The target was the ribonuclease VapC from the Terrabacteria group, possibly a single domain of the full protein. Its binding site was mostly helical and mixed hydrophobic side chains with polar and charged ones.

Target sequence: MIVTDASAVLDVLLHPSDVPALVERILTSGDAVAAPDLLDVEVLSVLRRWERRGEISARRGGQVLDDLQLLPIVRHPARPLVRAAWALRHTLTAYDAQYVALAKALSATLATTDGRMAKAARAAGVQAV

Starting minibinder, 93 residues: SGELRRDMRDLEFFRKLIRRAQAAGDSEKARNLIRFAVRLMRQALALVEVLLEEAARELGSPGAEVTPEEYEEYKALYPELTRDYREYSAAVA

Predicted starting complex, target first:
């Protein structure tokens, strides 16, 4: 079981040859892949910011959003996770705590390229890659 | 274009993974990789089409986005990508 964040899924969608291990885990694995519903909002927010800065075209951003919808990533609602996320408030933002809380609830490994989130996940007893 | 070069590098990466999965007899992994590669090929073809159209209008003009060398590269690439796209698409249809 893998829980992915926005950083990992964007790397897979935008430069997969730079992240071969994530590509294998997310695209070809026998492991189930999950994320909070927040994932879609975070990806949308990042793509909008990059497009406004000229770092990605509107065409490319739209293609990333289409590809995200087709990835086999099961979404989980935030509501059941709020108390677990609250317990993490001293080390994580509310947004990051959702990912770690979900990974803990599913006994999953967290896939992230964010070193601070990975460190905080490990401190909470969640394996991170 | 830097975007097209990245797409072609990513496609080469997927081709290697697909060949490894096929050699290992892992048909499900190979099909999943081909499905994603087909999406990337469609993206790369759309980009090549746009670049060829822009180059045809601007070739030789100062400030042209596509150089004559790039234009010839894209012209050569387009039929190769089209063939691969059709072949891979048929494999997962």
């Amino acid at each position: 079981m893998i829980v992915t964040d926005a950083s990992a899924v964007l790397d897979v969608l935008l430069h997969p040859s730079d992240v071969p291990a994530l590509v294998e885990r997310i695209l070809t694995s026998g492991d189930a892949v999950a994320a909070p519903d927040l994932l879609d909002v975070e990806v949308l927010s990042v793509l909008r910011r990059w497009e406004r800065r000229g770092e990605i075209s509107a065409r490319r951003g739209g293609q990333v959003l289409d590809d995200l919808q087709l990835l086999p990533i099961v979404r989980h609602p935030a509501r059941p996770l709020v108390r677990a996320a609250w317990a993490l408030r001293h080390t994580l933002t509310a947004y990051d705590a959702q990912y770690v809380a979900l990974a803990k609830a599913l006994s999953a490994t967290l896939a992230t390229t964010d070193g601070r989130m990975a460190k905080a996940a490990r401190a909470a007893g969640v394996q991170a890659v | 274009s830097g975007e097209l070069r990245r797409d072609m590098r990513d496609l080469e990466f997927f081709r290697k993974l697909i060949r490894r999965a096929q050699a290992a007899g892992d048909s499900e992994k190979a099909r999943n990789l081909i499905r994603f590669a087909v999406r990337l090929m469609r993206q790369a073809l759309a980009l090549v089409e746009v670049l060829l159209e822009e180059a045809a209008r601007e070739l030789g003009s100062p400030g042209a986005e596509v150089t004559p060398e790039e234009y010839e590269e894209y012209k050569a690439l387009y039929p190769e990508l089209t063939r691969d796209y059709r072949e891979y698409s048929a494999a997962v249809a």

All structures and binding effects described here were computed, and however plausible, none was measured. Each step made one mutation in the best design so far and was compared with that design.

The first step put aspartate in place of Arg39, in the binder's second helix, and the estimated affinity fell sharply. Arginine had formed a salt bridge with the target's Asp67 and rested against Leu70. The variant could not be placed reliably on the target, plausibly because two negative charges now faced each other. Arginine stayed.

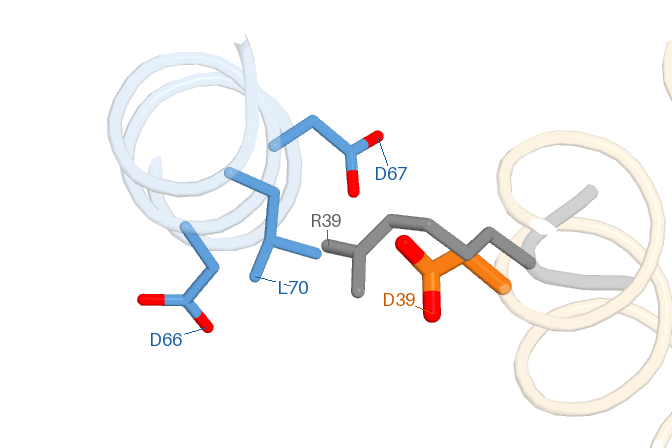
Aspartate in place of Arg39 near target Asp66, Asp67 and Leu70, with the old side chain gray, the new one orange and target residues blue. Here and below, any dashes link polar atoms that lie close in one sampled model; the text counts only contacts that most of the models share.

With histidine in place of Gln43, one turn along, the binder was predicted to engage the target more tightly. Glutamine had hydrogen-bonded to the target's Arg60 and touched Gln63. Histidine, whose ring can donate and accept hydrogen bonds, instead bonded to and packed against both Gln63 and Asp67. The binder's Glu3 also gained a salt bridge to Arg60, so the benefit may have been partly indirect. This became the best design so far.

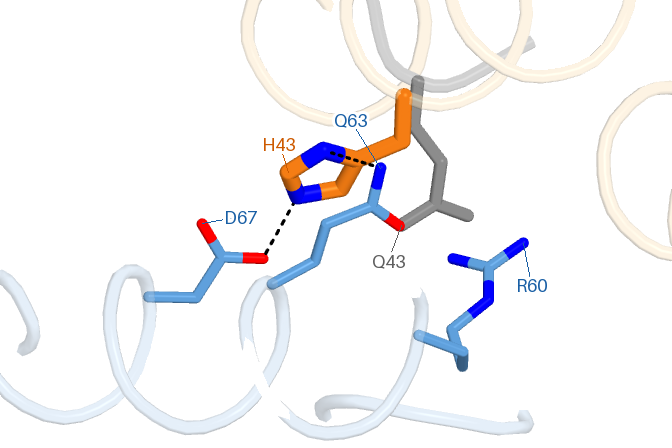
Histidine in place of Gln43, with target Arg60, Gln63 and Asp67.

Glutamine in place of Phe36, also in the second helix, made the modelled binder stick far less tightly. The phenyl ring had lain against the target's Leu13 and Leu27, and without it no dependable binding arrangement emerged. A polar amide was probably poor cover for these leucines, and the mutation was dropped.

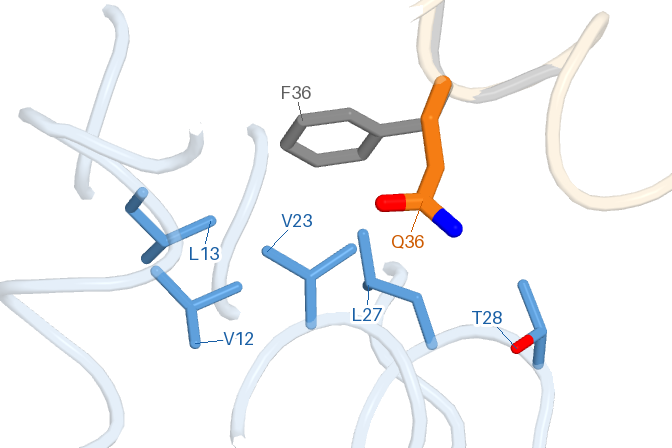
Glutamine in place of Phe36, overlaid on the earlier pose, with target Leu13, Val23 and Leu27.

Phenylalanine in place of Leu33, a turn earlier in that helix, strengthened predicted binding and was carried forward. Both side chains touched only the target's Thr28. The broader ring may have covered it better, but the contacts alone did not explain the gain.

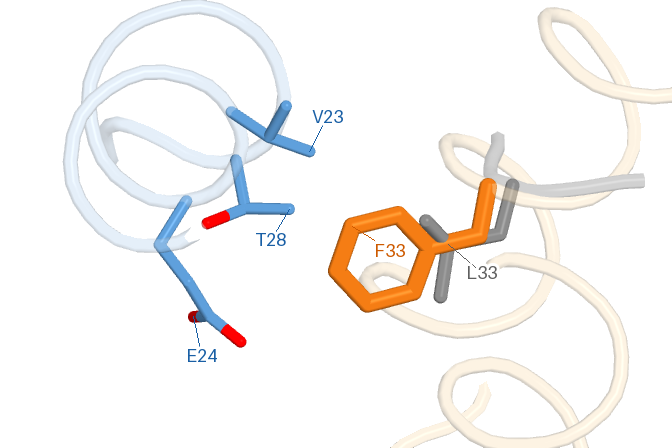
Phenylalanine in place of Leu33, with target Val23, Glu24 and Thr28.

For leucine in place of Phe14, in the binder's first helix, the estimated affinity was close to that of the best design so far. Phenylalanine had reached the target's Pro16, Val23 and Leu27, whereas leucine made no lasting contact. Those contacts apparently contributed little, though with nothing gained, Phe14 remained.

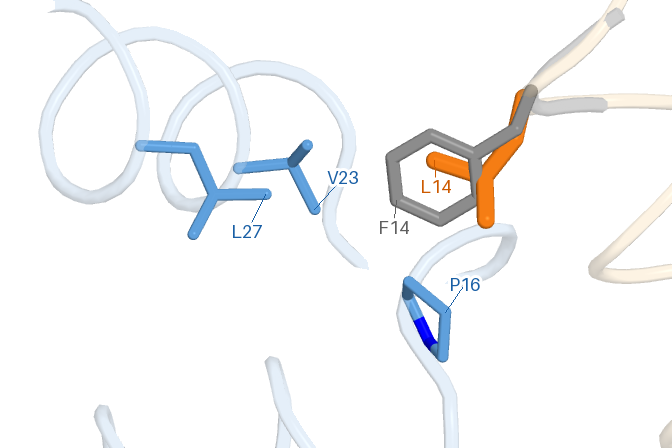
Leucine in place of Phe14, with target Pro16, Val23 and Leu27.

A binder bearing valine in place of Phe14 was likewise predicted to hold on about as tightly, and was not adopted. The smaller valine also lost steady touch with those three target residues, again suggesting that a residue can sit in an interface without carrying it.

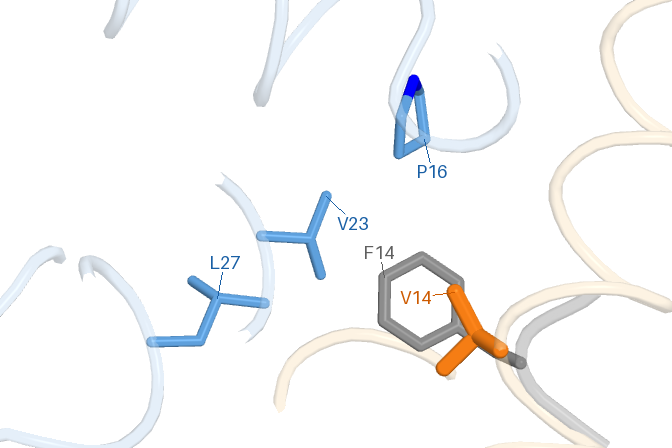
Valine in place of Phe14, with target Pro16, Val23 and Leu27.

Serine in place of His43 loosened the binder's computed grip. Serine hydrogen-bonded to the target's Gln63 but gave up histidine's bond to Asp67 and its packing on both residues. It was probably too small to fill the space, and histidine was retained.

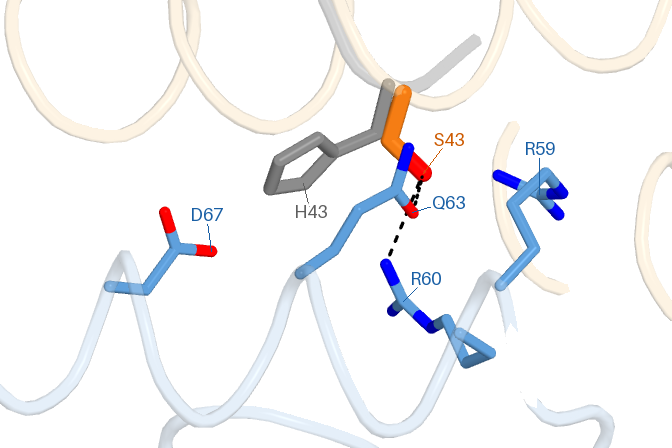
Serine in place of His43, with target Arg59, Arg60, Gln63 and Asp67.

Leucine in place of His43 left predicted binding essentially unchanged. It lost the target's Asp67 but lay against Arg59, Arg60 and Gln63, whose carbon stems can accommodate a hydrophobic neighbor. Elsewhere, the binder's Arg42 gained a hydrogen bond to Gln63 and its Ala46 met Arg59. Meanwhile its Glu3 and Arg20 lost salt bridges to Arg59 and Glu24, respectively, and its Phe14 left Val23. These shifts seemed to cancel, and His43 stayed.

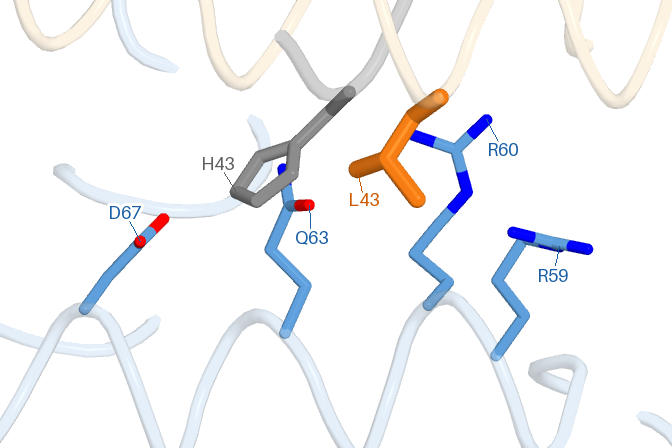
Leucine in place of His43, with target Arg59, Arg60, Gln63 and Asp67.

With tyrosine in place of Asp10, in the first helix, the estimated affinity was much lower. Aspartate had nestled against the target's Pro16 and hydrogen-bonded to both the backbone and side chain of Ser17. A small carboxylate suits such a spot near the start of a helix, where backbone NH groups lack partners. The bulky variant found no convincing fit and was discarded.

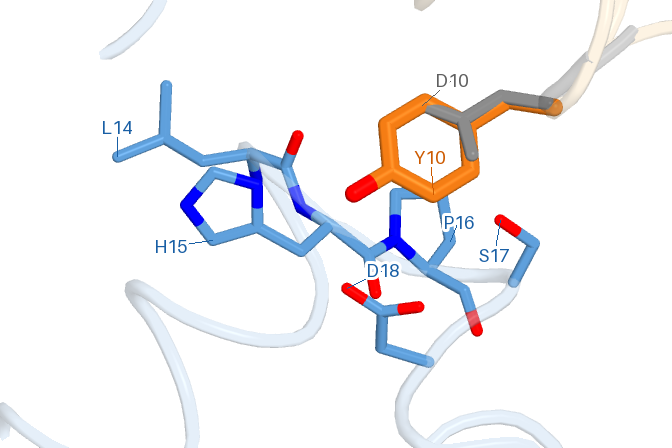
Tyrosine in place of Asp10, overlaid on the earlier pose, with target His15, Pro16 and Ser17.

The binder with asparagine in place of Arg6, a turn earlier, was expected to engage the target about as well as before. Arginine had only grazed the target's His15, so little was apparently lost when the shorter asparagine made no consistent contact. Arg6 was left in place.

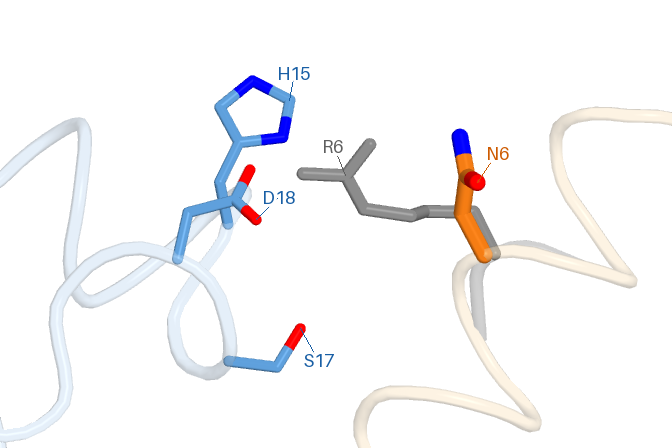
Asparagine in place of Arg6, with target His15, Ser17 and Asp18.

Phenylalanine in place of Asp10 made the binder adhere far more weakly in the prediction, and was rejected. As with tyrosine, its position on the target became uncertain. Phenylalanine's side chain cannot reproduce aspartate's hydrogen bonds to the target's Ser17, and either ring may also have crowded Pro16.

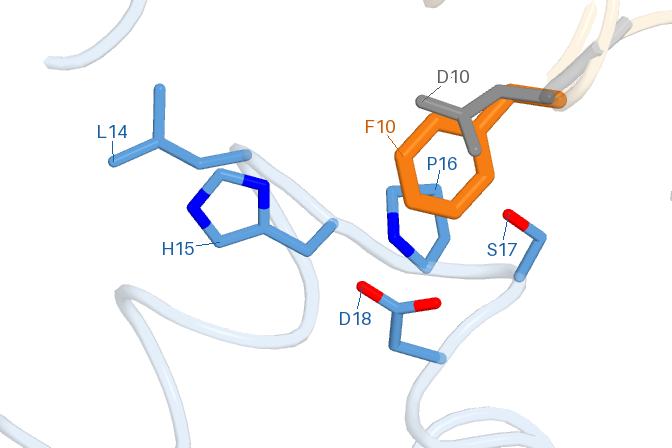
Phenylalanine in place of Asp10, overlaid on the earlier pose, with target His15, Pro16 and Ser17.

Tyrosine in place of Lys29, in the second helix, greatly weakened predicted binding. Lysine had touched the target's Thr28 and formed a salt bridge with Glu24, and tyrosine preserved only the Thr28 contact. The positive charge therefore seemed important, and lysine was kept.

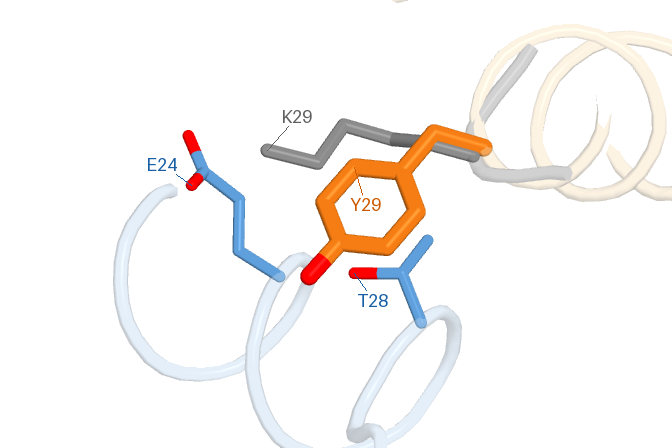
Tyrosine in place of Lys29, with target Glu24 and Thr28.

The variant with proline in place of Arg9, in the first helix, had a far lower estimated affinity and was set aside. Arginine had merely brushed the target's Ser17 and Asp18, yet the variant had no trustworthy bound structure. Proline lacks the backbone NH that a helix needs, so it probably distorted the segment presenting the binder's Asp10.

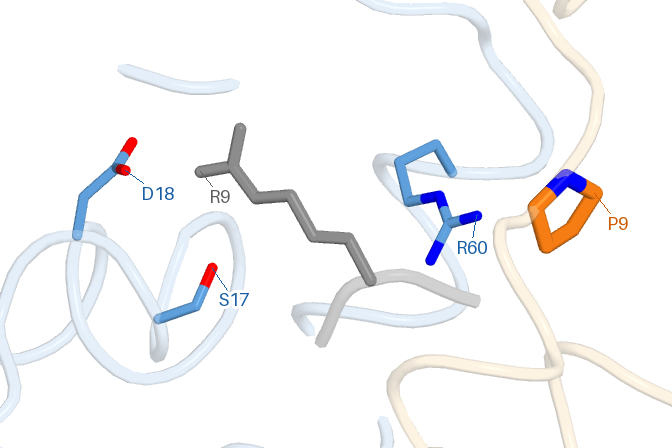
Proline in place of Arg9, overlaid on the earlier pose, with target Ser17, Asp18 and Arg60.

Restoring glutamine in place of His43 gave a binder predicted to engage less tightly. Glutamine again hydrogen-bonded to the target's Arg60 and touched Gln63, but lost Asp67. Like serine, it seemed to lack the extra packing with which leucine had offset that loss. Histidine remained.

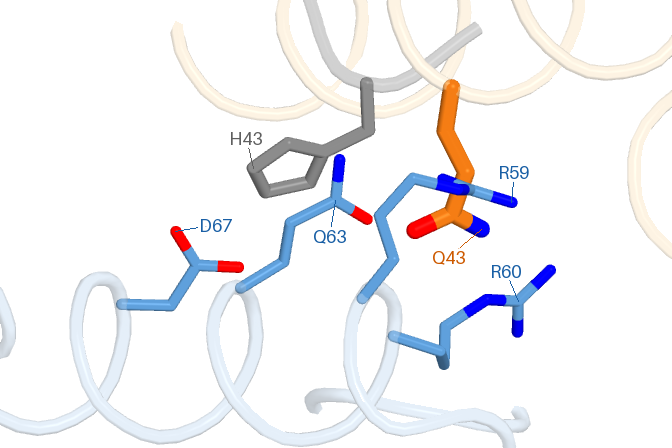
Glutamine in place of His43, with target Arg59, Arg60, Gln63 and Asp67.

Glutamine in place of Arg9 let the modelled binder stick much as before, and was not taken up. It still skimmed the target's Ser17, though no longer Asp18. Since glutamine sits comfortably in helices, this supported the inference that proline's cost had come from the backbone.

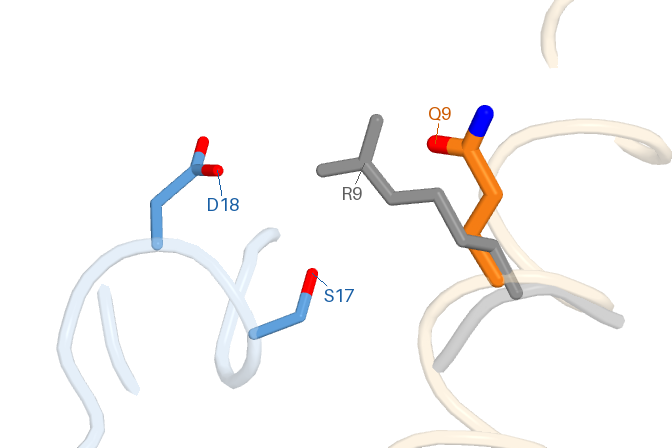
Glutamine in place of Arg9, with target Ser17 and Asp18.

Tryptophan in place of Phe36 strengthened predicted binding. Its larger ring system kept phenylalanine's contacts with the target's Leu13 and Leu27 and extended to Asp67, Leu70 and Leu71. The binder's Phe14 lost touch with Val23, and its His43 stopped packing on Asp67 while keeping the hydrogen bond. Fuller coverage of the leucines probably outweighed these losses, and the mutation was kept.

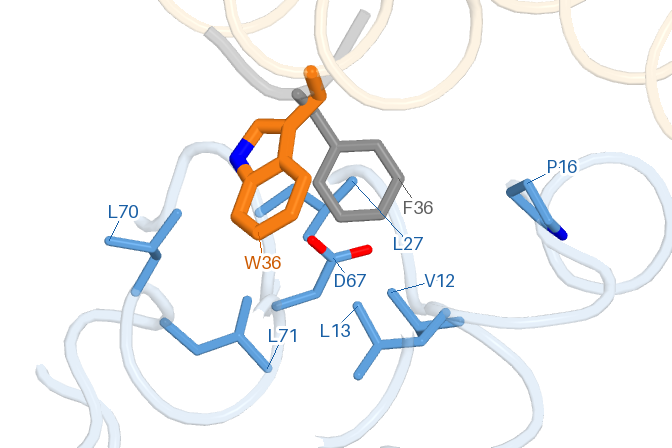
Tryptophan in place of Phe36, with target Leu13, Leu27, Asp67, Leu70 and Leu71.

That variant, carrying Phe33, Trp36 and His43, was the best overall. It had a confidently modelled interface and was predicted to bind far better than the starting design.

Final sequence: SGELRRDMRDLEFFRKLIRRAQAAGDSEKARNFIRWAVRLMRHALALVEVLLEEAARELGSPGAEVTPEEYEEYKALYPELTRDYREYSAAVA

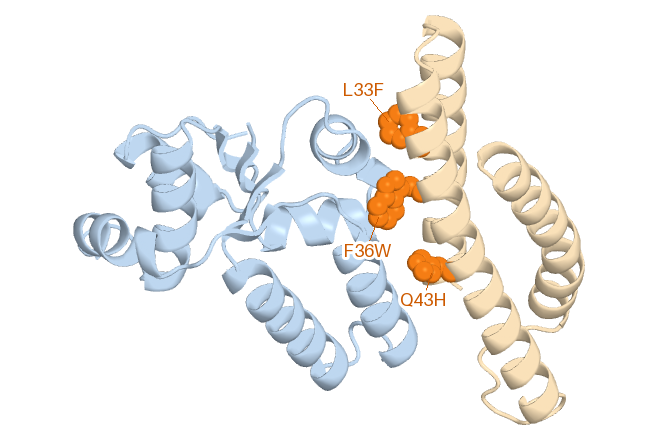
The whole final complex, with the target pale blue, the binder pale orange and side chains that differ from the start as orange spheres.

For this target, the predictions favored a large aromatic at binder position 36, covering the target's leucine patch, and phenylalanine over leucine at 33, against Thr28. Around these, they favored three charged anchors: Asp10 at the target's Ser17, Lys29 at Glu24 and Arg39 at Asp67. Position 43 did well with histidine reaching Asp67 or, about equally, leucine packing near Arg59 and Arg60, and less well with serine or glutamine. Positions 6, 9 and 14 were more forgiving. The predictions argued against aromatic rings at 10, tyrosine at 29, a polar amide at 36, a negative charge at 39 and proline within the first helix at 9.